The target was the molybdopterin binding motif from Eubacteriales.

Target sequence: MERYGAVSSQTAIEMAEGVKKIASTDIGIAVTGIAGPDGGTDEKPVGLIYIALAHNSGTETRELRLTGNRIRIRNMTSLNAFDMIRKYVMKMKG

Starting minibinder sequence: EWVVVEMDFEEFIELIFGIVEDEDDDLIEFSIYVNLKKNRIYVRAPRSEYEIVHKSLKDLLKDLDEMADKISEKFKKILEEEFE

This is the structural model for those sequences.
Amino acid sequence: MERYGAVSSQTAIEMAEGVKKIASTDIGIAVTGIAGPDGGTDEKPVGLIYIALAHNSGTETRELRLTGNRIRIRNMTSLNAFDMIRKYVMKMKG
Amino acid sequence: EWVVVEMDFEEFIELIFGIVEDEDDDLIEFSIYVNLKKNRIYVRAPRSEYEIVHKSLKDLLKDLDEMADKISEKFKKILEEEFE
């Protein structure tokens, strides 16, 4: 119950900012969500994912509402996290 | 402590897919953090931590830049397999 209630953008932001601070890195990314097959509610269904990317100028977030089985949800979550890293790094280059 | 691993992009993606495990199978939780100057990517999950070493910042940026094409293609393939 508390674990599912921690699925939120604010939790993802705090986690991302926390890991960046502790590791003294340029980028921190955190993911929290519900891969399933159980654990969802009407308000927070299976497939609800929050990703936050913390950098030196702020924190960006992405909310996903994925479908499919648990394996697909996990895979899509990981790919989205990398897409956020890629987009941030490309902005730094150009 | 840290498990230090040198790997290419495909191995890294497979690692992420494999280490996203939790005591509660229903939840997904992990962190990634990047030290661009040291060419280091760190992955942390509730039960595991990995430090991924890359040879240079240029190589890291190139790999990240190439991920856009691979991510897009992987999304398409995953979706097609689910709805075949």
């Amino acid at each position: 119950m508390e674990r599912y209630g921690a699925v939120s953008s604010q939790t993802a932001i705090e986690m991302a900012e926390g890991v960046k601070k502790i590791a003294s890195t340029d980028i921190g990314i955190a993911v929290t969500g519900i891969a399933g097959p159980d654990g969802g509610t009407d308000e927070k269904p299976v497939g609800l994912i929050y990703i936050a990317l913390a950098h030196n100028s702020g924190t960006e977030t992405r909310e996903l509402r994925l479908t499919g089985n648990r394996i697909r949800i996990r895979n899509m979550t990981s790919l989205n996290a990398f897409d956020m890293i890629r987009k941030y790094v490309m902005k730094m280059k150009g | 402590e840290w498990v230090v691993v040198e790997m290419d992009f495909e191995e890294f993606i497979e690692l992420i897919f494999g280490i996203v495990e939790d005591e509660d199978d229903d939840l997904i939780e992990f962190s990634i953090y990047v030290n661009l100057k040291k060419n280091r990517i760190y992955v942390r999950a509730p039960r595991s931590e990995y430090e991924i070493v890359h040879k240079s910042l240029k190589d890291l940026l190139k790999d990240l830049d190439e991920m856009a094409d691979k991510i897009s293609e992987k999304f398409k393939k995953i979706l097609e397999e689910e709805f075949e």

All structures and changes in binding described here were computed, not measured in the lab.

In round 1, Y33T/D65Y was expected to increase binding relative to the starting design. The binder's Thr33 touched target Val19, Ala23 and Thr25, as tyrosine had. On the binder's second helix, Asp65 had formed a salt bridge with target Lys93, whereas Tyr65 lay against target Asp83 and Arg86. Broader packing may have outweighed the lost charge pair, but neither replacement could be credited alone. Both were carried forward.

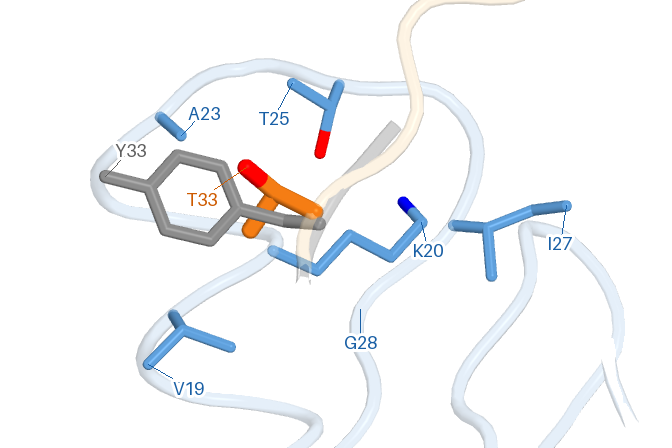
Y33T near target Val19, Ala23 and Thr25, with the old side chain gray, the new one orange and target residues blue. Here and below, any dashes link polar atoms that lie close in one sampled model; the text follows the consensus of the predictions, so the two can differ.

Round 2 tried I32K, and the predicted consequence for complex formation was a large loss. On the binder's first strand, Ile32 had paired its backbone with target Ile29 and nestled against Ile29, Phe82 and Ile85. With lysine, the binder could not be placed reliably, probably because burying a charge among these hydrophobic residues is costly.

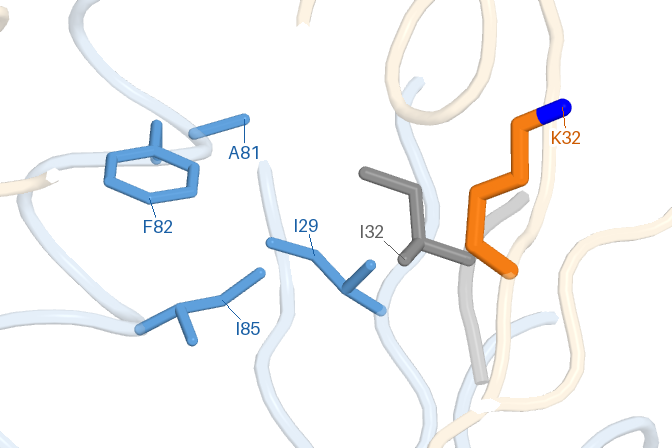
I32K with target Ile29, Ala81, Phe82 and Ile85.

In round 3, L27A/F30E was expected to lower affinity sharply. Binder Leu27 had touched target Arg3 and Tyr4, while binder Phe30 had rested on target Val31, Thr77 and Ala81. No dependable complex emerged. Alanine removes packing surface and glutamate brings charge to a largely nonpolar patch, so either could have been responsible.

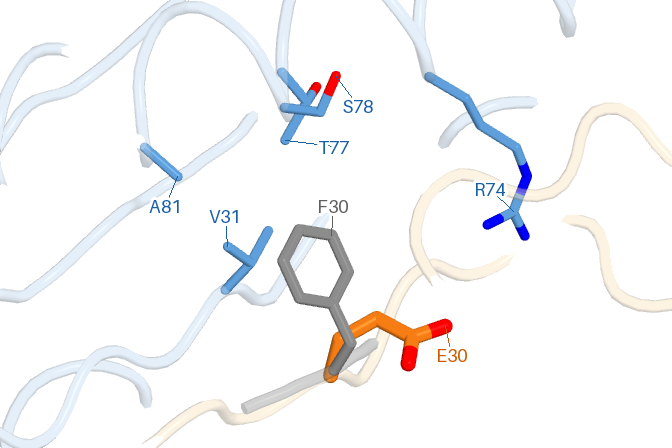
F30E with target Val31, Thr77 and Ala81.

Against the best design so far, round 4's F17Y/I28P/K74E lost heavily on predicted affinity. Binder Phe17 had touched target Asn75 and Leu79, binder Lys74 had no lasting partner, and binder Ile28 had shared a backbone hydrogen bond with target Gly33. The variant's placement was uncertain. Proline lacks an amide hydrogen and tends to disrupt strands, making it a plausible but unisolated cause.

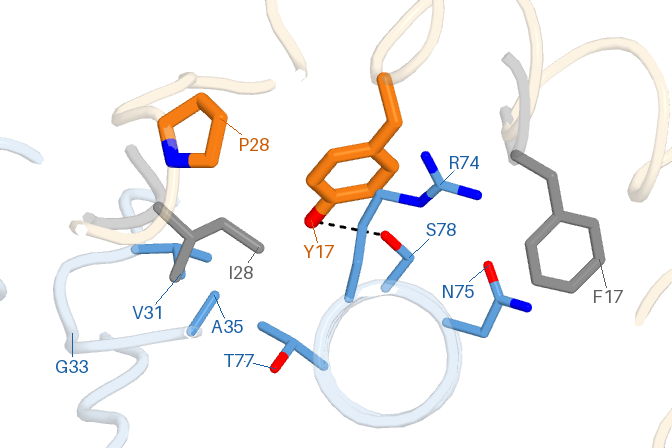
I28P/F17Y with target Gly33, Ala35, Arg74 and Asn75.

Round 5 put I19F/F30I/L36F on the binder, and predicted affinity increased. Binder Phe19 reached target Ile71, where isoleucine had made no steady contact. Binder Ile30 kept the backbone bond to target Val31 but gave up the ring's packing, while binder Phe36 added target Ile27 to leucine's contacts with Asp26 and Met92. The binder also shifted, bringing its Phe9 and Ile13 onto target Phe82. The added hydrophobic contacts may have helped, though individual contributions were unresolved. All three replacements were kept.

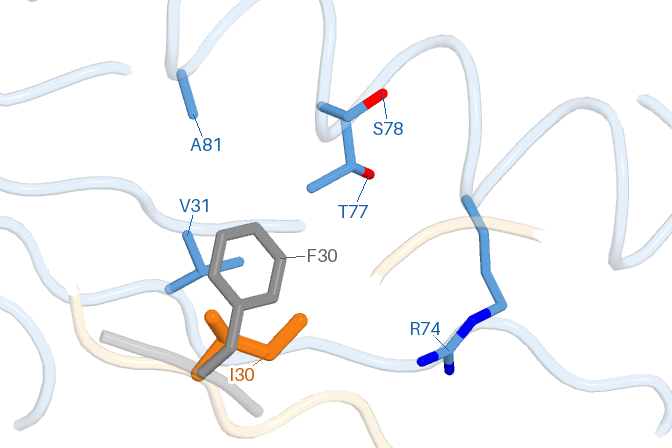
F30I with target Val31, Thr77 and Ala81.

Once F75L was introduced in round 6, binding was expected to increase over the best design so far. Binder Phe75 had touched target Arg72, Asn75 and Met76; leucine kept the latter two and exchanged Arg72 for Leu79. The smaller aliphatic side chain may have fitted this helical surface better. Binder Thr33 also gained hydrogen bonds to target Thr25 and the Ile27 backbone. F75L was carried forward.

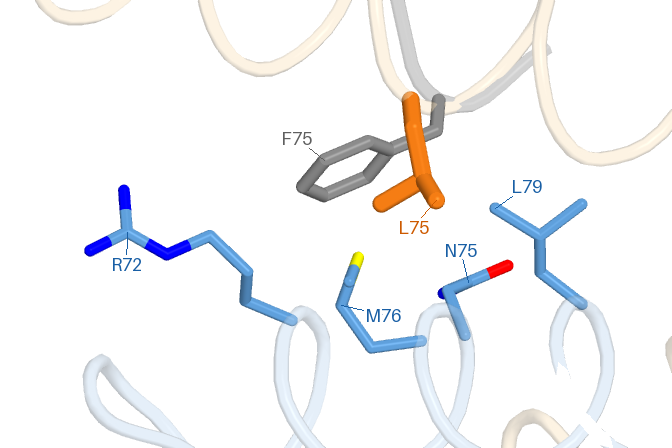
F75L with target Arg72, Asn75, Met76 and Leu79.

Round 7 tried D24P, with a large predicted loss in binding. Binder Asp24 had no steady partner, whereas the proline backbone hydrogen-bonded to target Arg70. However, binder Phe9 and Ile13 left target Phe82, and binder Phe17 lost its backbone bond to target Arg74. Stiffening the loop may have displaced the binder's first helix.

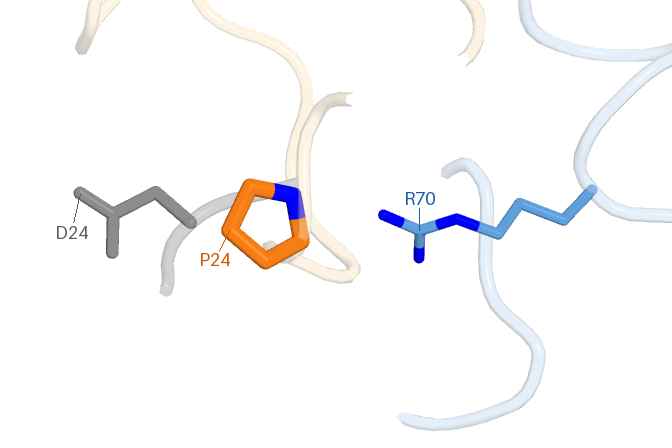
D24P near target Arg70, with the old binder laid onto the new pose.

In round 8, A68R was expected to reduce affinity greatly. Binder Ala68 had sat against target Phe82, and the arginine variant found no convincing docking position. A long, charged side chain probably could not fit where a methyl group had sufficed.

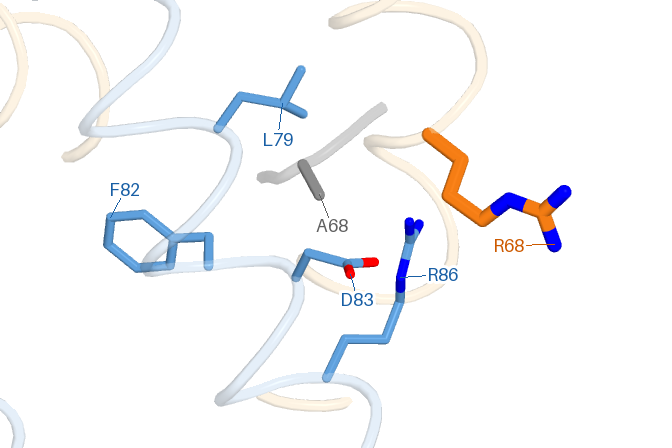
A68R laid onto the earlier design's pose, with target Leu79, Phe82, Asp83 and Arg86.

Round 9's I16K/F36Y/Y65S fell far behind the best design so far on predicted affinity. Binder Ile16 had only grazed target Arg74, but binder Phe36 had contacted target Asp26, Ile27 and Met92, and binder Tyr65 had leaned on target Arg86 and Met90. The new contacts could not be trusted. Each replacement increased polarity, and any could have disturbed packing.

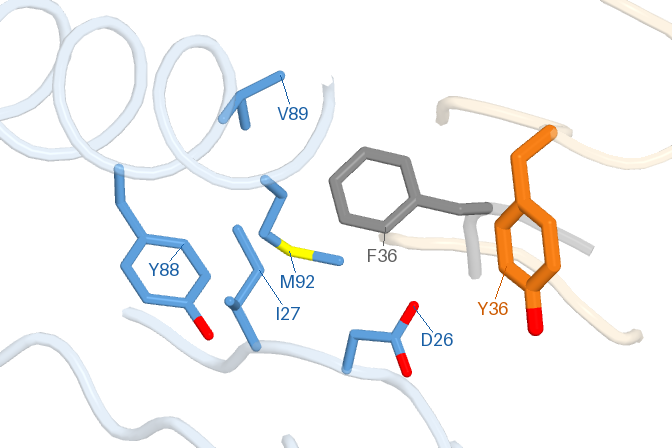
F36Y with target Asp26, Ile27 and Met92.

Round 10 put S31F on the binder, and predicted affinity decreased. Phenylalanine kept serine's contacts with target Val19 and Ala30 and added Met15, but binder Thr33 lost its hydrogen bonds to target Thr25 and Ile27. The bulky ring may have gained its contact at the expense of the strand's fit.

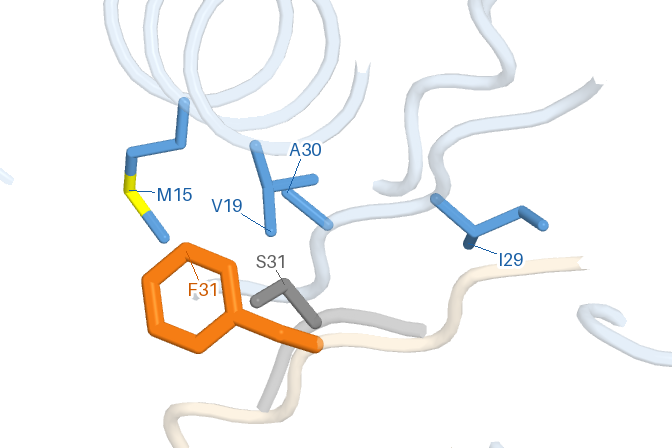
S31F with target Met15, Val19, Ile29 and Ala30.

With F36I in round 11, binding was expected to drop steeply. Binder Phe36 had lain against target Asp26, Ile27 and Met92, and isoleucine yielded no reliable arrangement. Since leucine had been accommodated here earlier, hydrophobicity alone seemed insufficient; isoleucine's branching next to the backbone may have suited this loop poorly.

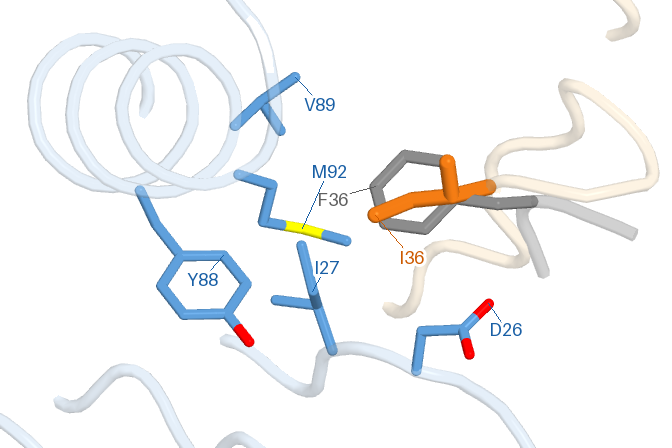
F36I with target Asp26, Ile27 and Met92.

Round 12 tried V20L/N35D/Y65D, and the predicted consequence was a large loss of binding. Binder Leu20 engaged target Arg74, which valine had only brushed, and binder Asp65 traded tyrosine's packing for a salt bridge with target Arg86. Binder Asp35 put a negative charge near target Asp26, where asparagine had been neutral, and binder Ile32 lost target Phe82. Repulsion and lost packing may both have contributed, but the replacements' effects were not separated here.

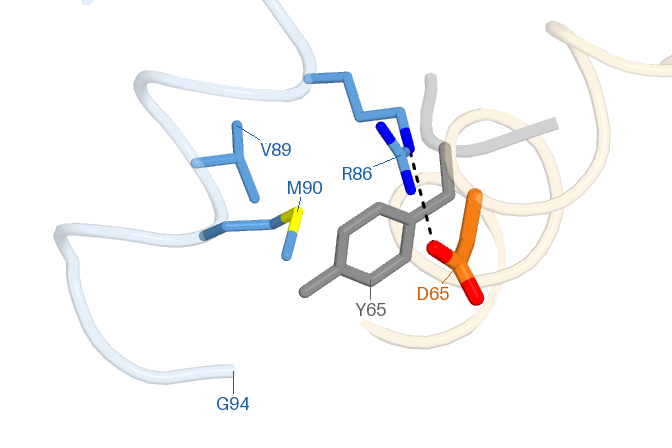
Y65D with target Arg86, Val89 and Met90.

In round 13, I16Y/V34L/L79Q was expected to weaken affinity greatly. Binder Leu34 retained valine's contacts and added target Ile29. However, binder Tyr16 lost isoleucine's faint touch on target Arg74, and binder Gln79 lost leucine's contact with target Arg72. Binder Ala68 and Asp69 also parted from target Phe82 and Arg86, respectively, suggesting that the combination loosened the binder's second helix.

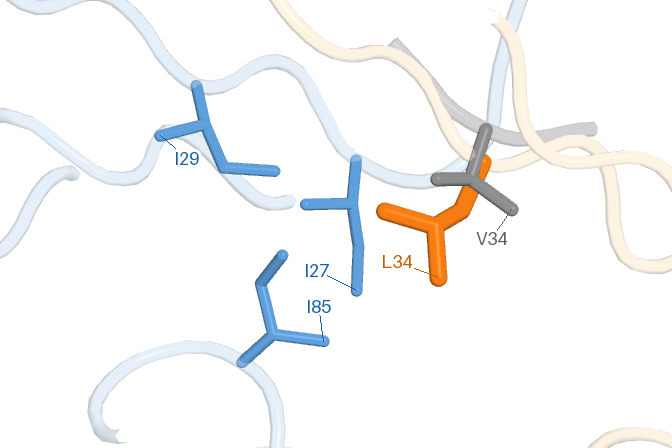
V34L with target Ile27, Ile29 and Ile85.

Against the best design so far, round 14's V20L lost by a wide margin on predicted affinity. Leucine pressed on target Arg74 more than valine had, but binder Ser31 left target Ala30, and binder Thr33 lost its hydrogen bonds to the target. The longer side chain may have nudged the strand, although these changes did not fully explain so large a loss.

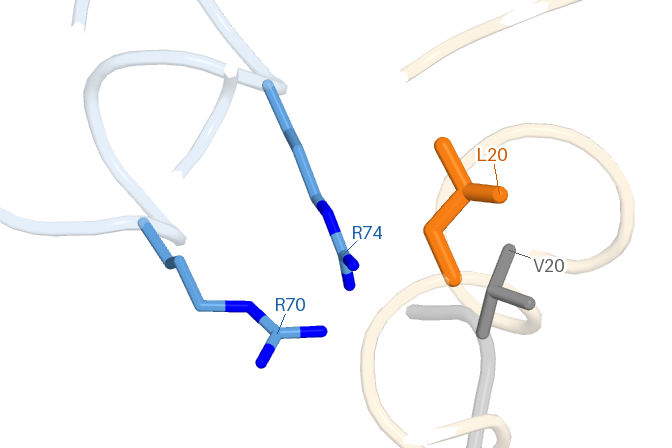
V20L with target Arg70 and Arg74.

Round 15 put L64M on the binder, and predicted affinity fell sharply. Binder Leu64 had fitted against target Ile85 and Val89; with methionine, no credible complex formed. Both side chains are hydrophobic, so leucine's compact, branched shape may have mattered.

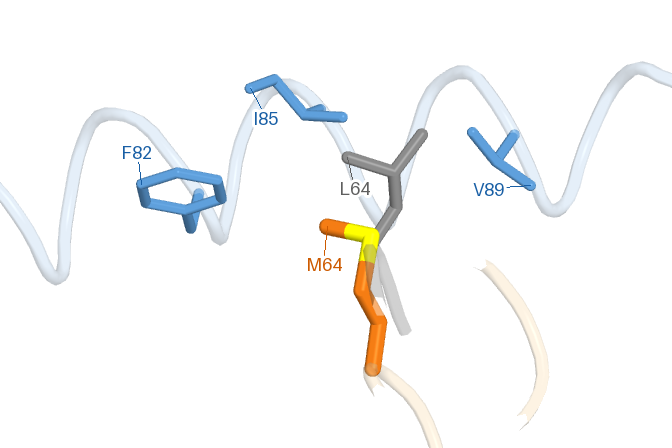
L64M laid onto the earlier design's pose, with target Phe82, Ile85 and Val89.

Once V20L/I28L/A68R was introduced in round 16, binding was expected to decrease greatly. Binder Val20 had skimmed target Arg74, binder Ile28 had sat among target Val31, Ala35, Arg74 and Thr77, and binder Ala68 had met target Phe82. The variant could not be positioned with confidence. V20L and A68R had each been damaging alone, so this revealed little about I28L.

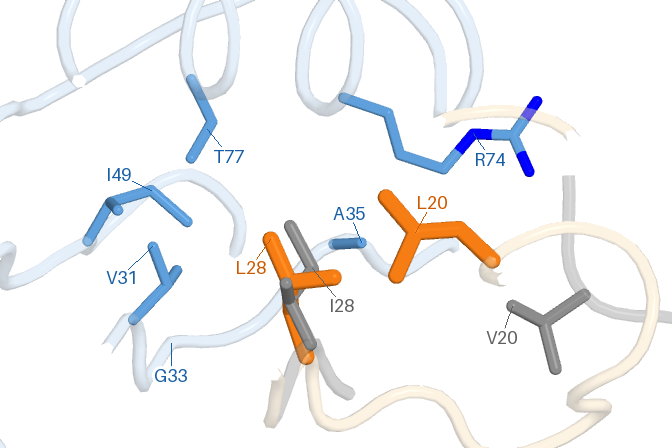
I28L/V20L with target Val31, Ala35, Arg74 and Thr77.

Round 17 paired V20L/D24P, for a large predicted loss in binding. Binder Leu20 went beyond valine's light contact to lie against target Arg74 and Ser78, while binder Pro24, at a previously unengaged position, just reached target Arg70. Binder Phe17 lost its bond to target Arg74, and binder Ala68 left target Phe82. Neither replacement rescued the other.

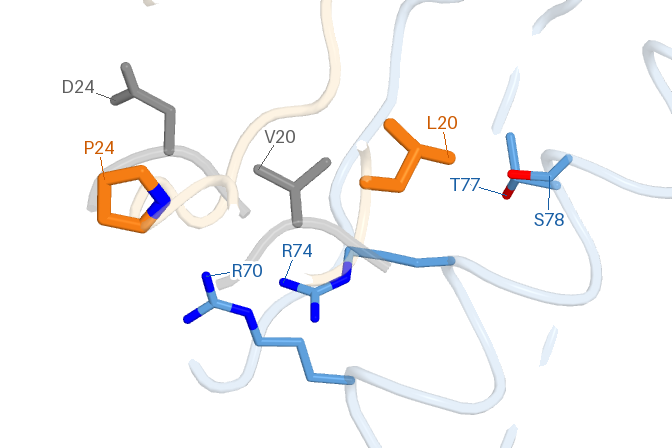
V20L/D24P with target Arg70, Arg74 and Ser78, the old binder laid onto the new pose.

In round 18, I28L was expected to lower affinity severely. Leucine kept the backbone bond to target Gly33 and the contacts with Val31 and Thr77, but lost isoleucine's packing against Ala35 and Arg74. Binder Leu27 also left target Ile34. Isoleucine's branching, which favors strands, probably matched this site better.

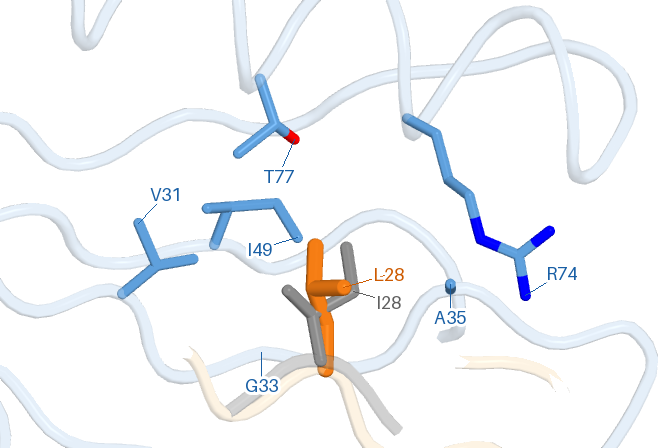
I28L with target Val31, Gly33, Ala35, Arg74 and Thr77.

The best design overall came from round 6 and carried I19F/F30I/Y33T/L36F/D65Y/F75L. It was predicted to bind far better than the start, with a confidently modelled interface.

Final sequence: EWVVVEMDFEEFIELIFGFVEDEDDDLIEISITVNFKKNRIYVRAPRSEYEIVHKSLKDLLKDLYEMADKISEKLKKILEEEFE

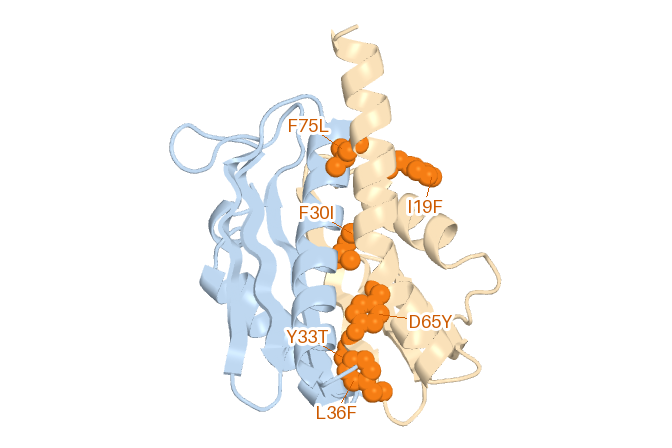
The whole final complex, with the target pale blue, the binder pale orange and side chains that differ from the start as orange spheres.

The predictions favored a binder whose residues 26 to 34 paired backbone to backbone with the target's strand and adjoining loops. Along that stretch, they favored isoleucine at 28, hydrophobic side chains at 30 and 32, and a small residue at 31, with Thr33 supplying hydrogen bonds. Against the target's helix, they favored binder Leu64, a small Ala68 facing target Phe82, and leucine over phenylalanine at binder position 75. Aromatic rings at binder positions 19, 36 and 65 added packing, though each arrived with other replacements.

The predictions argued against charged side chains at binder positions 32 and 68, proline at 24 and a bulky ring at 31. Even the conservative V20L, I28L, F36I and L64M each cost much predicted affinity, suggesting that this target required side-chain shape to match as well as hydrophobicity.